# Substitutions in a minibinder against arsenate reductase

The target is arsenate reductase from Actinomycetes, possibly a single domain of it.

Target sequence: MTVPEDWAPDACTLPTSDRPLRVAEFDELFTFVVRADRRAPTLLELVLRRIVEAPARDLARRENECCSFFTFQFEPLGDDVVMHIGVPPEQVGVLDALEARAARQ

Starting minibinder: SAEELAEMLREVMEVFSELARLRFQIEQYERRKAAGEPTDEPGEPVAGIPALLDAEYERAKARRRELRRMMDEYDRRLNQ

All structures and binding outcomes here come from computation, not measurement.

## Around the target's E25 and E28

The first design combined A20D and R31L in the binder's first helix, where A20 had rested against the target's E25 and R31 against its V3. Predicted binding was greatly reduced, and the model could not place the binder reliably. An aspartate beside E25 would plausibly be repelled, although losing the arginine may also have mattered.

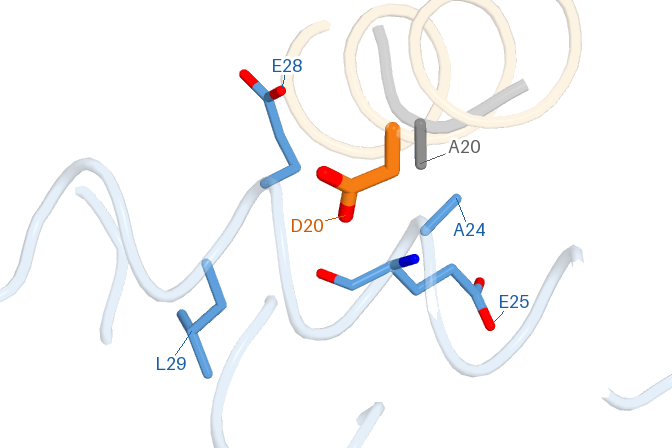
A20D overlaid on the earlier pose near target A24, E25, E28 and L29, with the old side chain gray, the new one orange and target residues blue. Throughout, dashed lines are the polar contacts of just the one model drawn; some don't hold up in repeat predictions, and the text doesn't count them.

Next, also on the starting sequence, came F16E. The binder's F16 had lain against target E28, L29 and P55. This substitution was predicted to be strongly deleterious, leaving no dependable binding mode. Glutamate probably failed to cover the nonpolar surface of L29 and P55, while bringing negative charge up to E28.

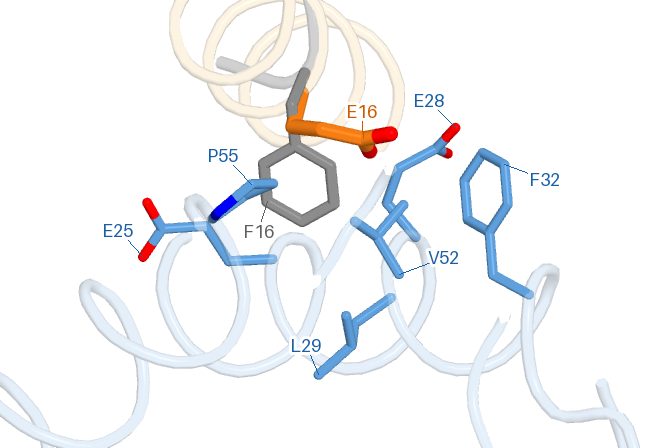
F16E overlaid on the earlier pose, with target E28, L29, F32 and P55.

R64Y replaced an arginine in the binder's second helix that had formed a salt bridge with target E28. Predicted binding improved, and this design became the template for further substitutions. The tyrosine reached target F32, I51 and V52, while the binder's Y57 came into contact with E28. Covering that hydrophobic patch was apparently worth more than the salt bridge.

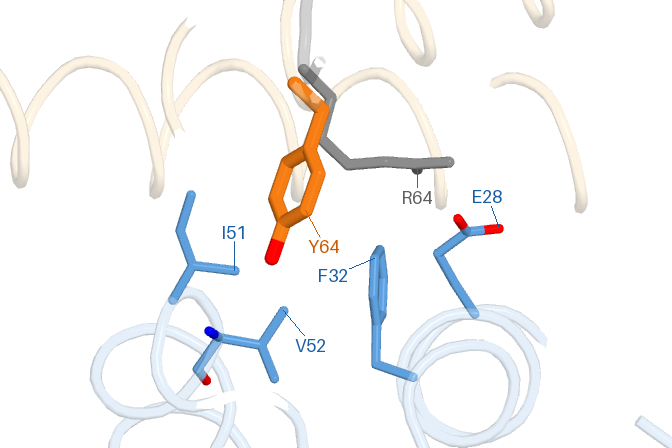
R64Y with target E28, F32, I51 and V52.

E27N and M71H were then tried together. The binder's E27 had sat near another negative charge, target D27, and its M71 had touched target I51. The pair was predicted to be neutral, so the template was retained. N27 only grazed target A24 and D27, and H71 kept the I51 contact. Relieving the charge repulsion may have been worth little, or the two effects may have cancelled.

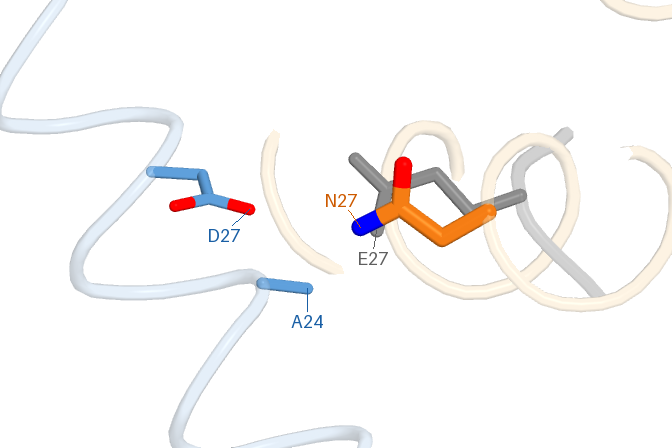
E27N with target A24 and D27.

L19M altered a first-helix leucine that had leaned on target E28. It was expected to hurt badly, and the modelled complex became uncertain. Methionine is longer and more flexible than leucine and may have fitted poorly there, but the contacts offered no clear explanation.

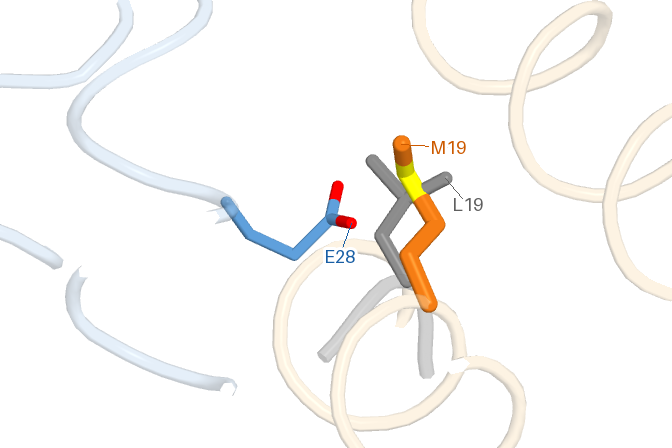
L19M beside target E28.

With F16I, the binder's ring against target E28, L29 and P55 was exchanged for a branched aliphatic group. Predicted binding fell sharply, and no convincing placement emerged. Since both isoleucine and glutamate fared poorly, the site probably needed the size and flat shape of phenylalanine, beyond hydrophobicity alone.

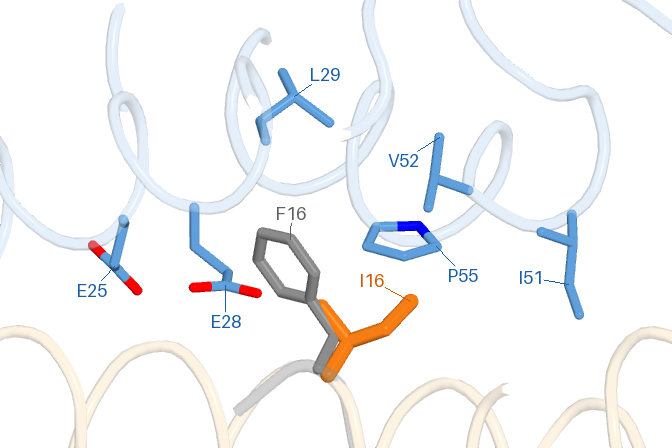
F16I overlaid on the earlier pose, with target E28, L29, I51, V52 and P55.

Y57T removed a second-helix tyrosine that had both touched and hydrogen-bonded to target E28. The prediction was strongly deleterious. Threonine made no lasting contact with the target, the binder moved, and its Y64 lost touch with target I51. The shorter side chain presumably could not reach E28 to steady this arrangement.

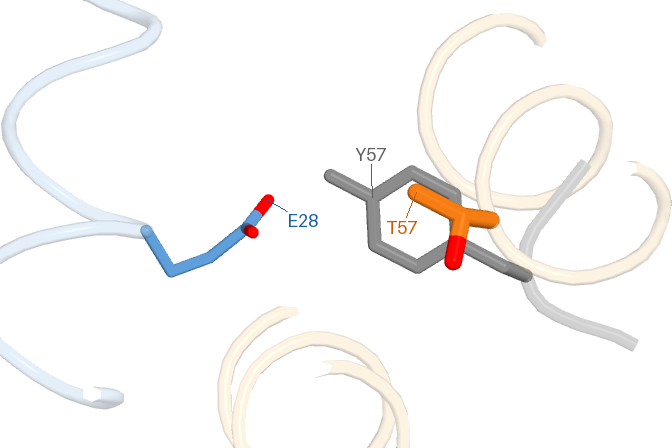
Y57T with target E28.

Another design paired R23K with K61I. The binder's R23 had contacted target A24 and D27, formed a salt bridge with E28 and hydrogen-bonded to Q105; its K61 had also paired with E28. Together the substitutions were expected to hurt severely, and the binder's position could no longer be trusted. Isoleucine removed a positive charge near E28, and lysine cannot reproduce arginine's hydrogen bonding, so either could have been responsible.

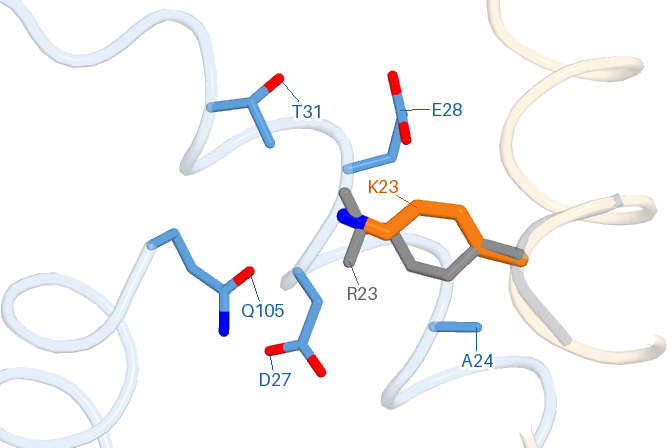
R23K overlaid on the earlier pose, with target A24, D27, E28 and Q105.

## The target's P20 and L21

F24L changed a first-helix residue that had rested on target P20 and L21. Predicted binding was greatly improved, and F24L joined R64Y in the template. Leucine kept both contacts, while the interface rearranged elsewhere. The binder's F16 reached target F32, and its Y64 left F32 to lie against and hydrogen-bond with E28, taking over from Y57. The smaller side chain may have let the helices settle more comfortably against the target.

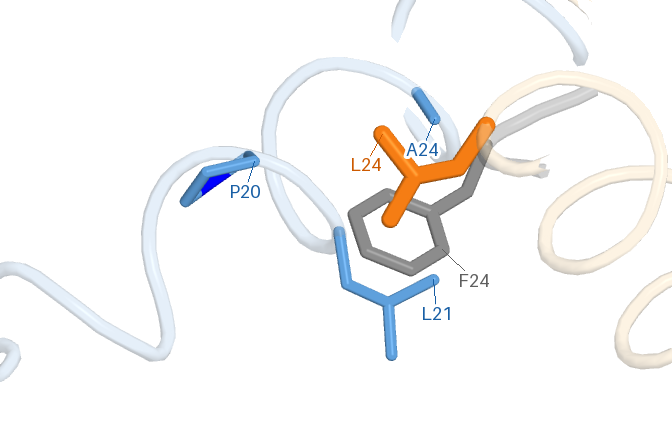
F24L with target P20, L21 and A24.

## The I51 patch and its surroundings

V12I was combined with E27L. In the binder's first helix, V12 had touched target I51 and P55, while E27 had remained near target D27. This combination was predicted to be highly deleterious. I12 kept valine's contacts, but L27 found no stable partner and the binder shifted. Its F16 lost target F32, Y64 returned from E28 to F32, and Y57 regained E28, reversing the preceding rearrangement. Extra bulk at position 12 might have caused this, though E27L could not be excluded.

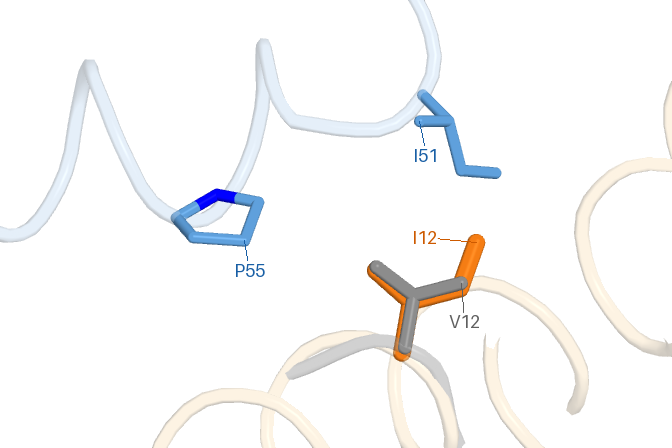
V12I with target I51 and P55.

M71I replaced the second-helix methionine, which by then touched target F32 as well as I51. Predicted binding dropped steeply, with no well-defined complex. Histidine had been tolerated here in an earlier pair, so methionine itself seemed dispensable. Isoleucine branches right next to the backbone, which may have suited the helix or the available space poorly.

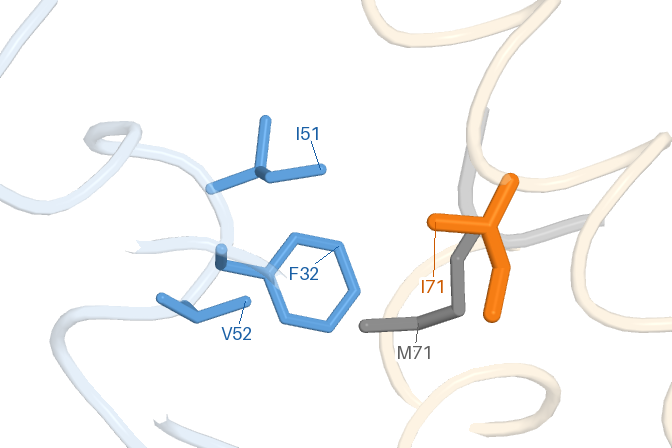
M71I with target F32, I51 and V52.

L19N and D75E came as a pair. The binder's L19 had touched target E28, and its D75 had formed a salt bridge with target R49 while contacting I51. The design was predicted to be beneficial, and both substitutions entered the template. The new residues kept the same partners, so the contacts did not explain the gain. Glutamate's extra reach may have eased pairing with R49, and compact, polar asparagine may have suited E28 better than leucine or methionine. Neither substitution was tested alone.

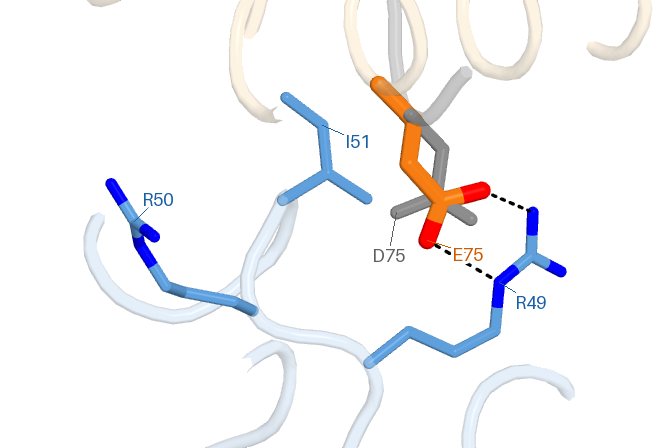
D75E with target R49, R50 and I51.

The following design carried V12L and E75A, changing the binder's valine against target I51 and P55 and its glutamate against R49 and I51. It was expected to hurt considerably. L12 retained I51 but lost P55, and A75 had no consistent target contact. The binder's N19 gained a hydrogen bond to target E28, but Y64 lost its own, and R68 lost both a salt bridge to E28 and a hydrogen bond to target T31. Removing the charge opposite R49 and enlarging position 12 were both plausible causes.

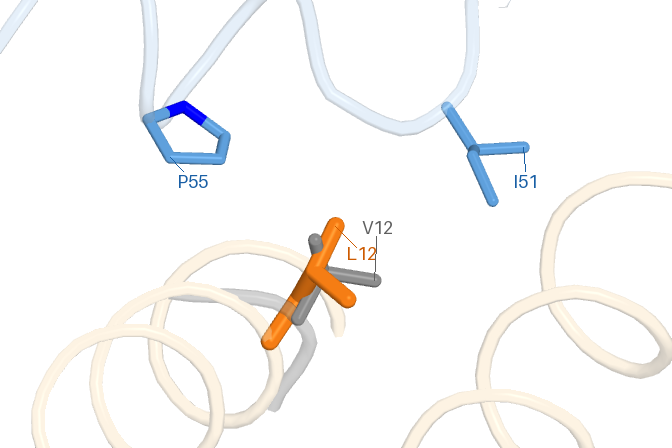
V12L with target I51 and P55.

## Contacts with the target's E25, F32 and D27

A20Q put a longer, uncharged side chain where the binder's alanine had met target E25. Predicted binding was much reduced, and the model settled on no reliable arrangement. Taken with the earlier design containing aspartate, this suggested that position 20 was short of room, whatever the charge.

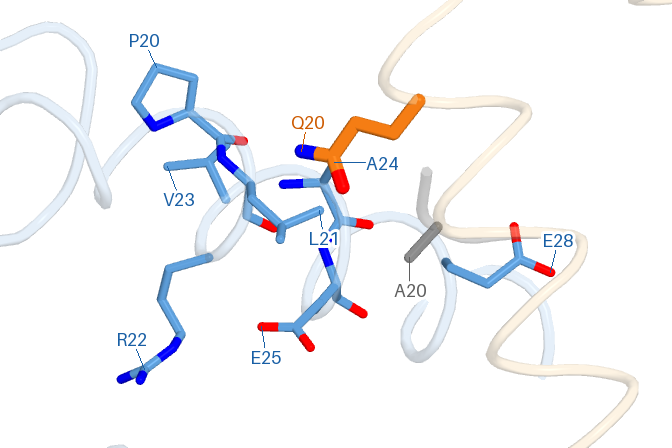
A20Q overlaid on the earlier pose, with target L21, A24, E25 and E28.

M71L and Y74L both lay in the binder's second helix, where M71 had touched target F32 and I51, and Y74 had touched I51. Predicted binding was essentially unchanged, and the template stayed as it was. L71 kept only F32, while L74 just brushed I51, so some coverage of I51 appeared expendable. Like methionine and histidine, leucine lacks isoleucine's branch beside the backbone, which could explain why it was tolerated at 71.

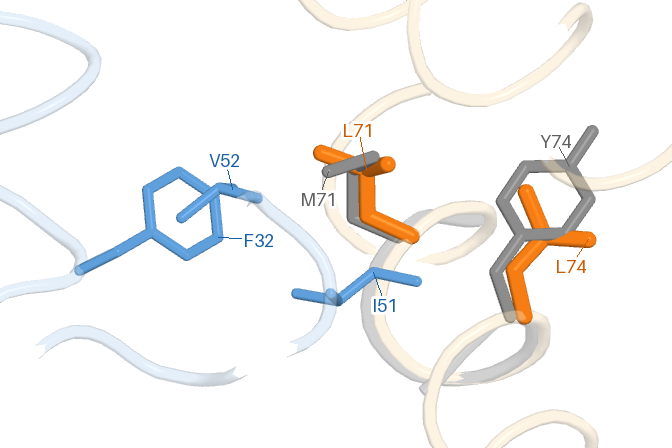
M71L and Y74L with target F32, I51 and V52.

R23E reversed the charge of the binder arginine that had contacted target A24 and D27 and bonded with E28 and Q105. The substitution was predicted to be neutral and was not carried forward. E23 touched target D27 and sat near the negative charges of both D27 and E28. Meanwhile, the binder's V46 reached target P20 and its I49 reached L21, perhaps compensating. This tolerance hinted that K61I had mattered more in the R23K design, although the templates differed.

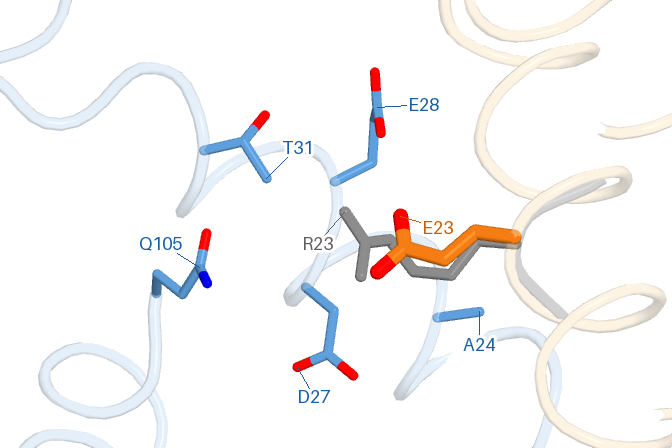
R23E with target A24, D27, E28 and Q105.

## What the target wants from a binder

The best design carried L19N, F24L, R64Y and D75E. Its predicted binding was greatly improved over the start, and its interface was modelled with confidence.

Final minibinder: SAEELAEMLREVMEVFSENARLRLQIEQYERRKAAGEPTDEPGEPVAGIPALLDAEYERAKARYRELRRMMDEYERRLNQ

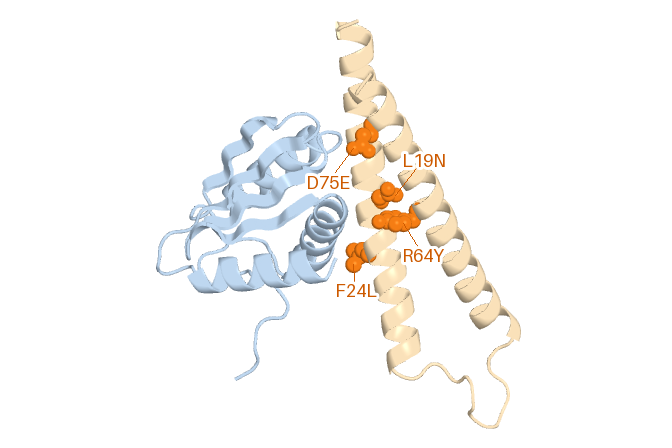
The final complex, with the target pale blue, the binder pale orange and side chains that differ from the start as orange spheres.

The predictions favored a close nonpolar fit along the binder's first helix: phenylalanine at 16 against target L29 and P55, a small alanine at 20 against E25, and leucine at 24 against P20 and L21. Binder V12 and M13 completed the contact around target P55.

Target E28 was a hub, met by binder N19, R23, Y64 and R68, with tyrosine preferred over arginine at 64. Farther along the second helix, binder M71, Y74 and L78 covered target I51, while the acidic D72 and E75 paired with target R49. Binder positions 23, 27 and 74 showed some tolerance, as did 71 for histidine or leucine.

The predictions argued against losing the ring at binder position 16, enlarging 20, or using methionine at 19, threonine at 57 or isoleucine at 71. Larger residues at 12, loss of the acid at 75 and loss of the lysine at 61 also looked risky, although each was seen only alongside another substitution.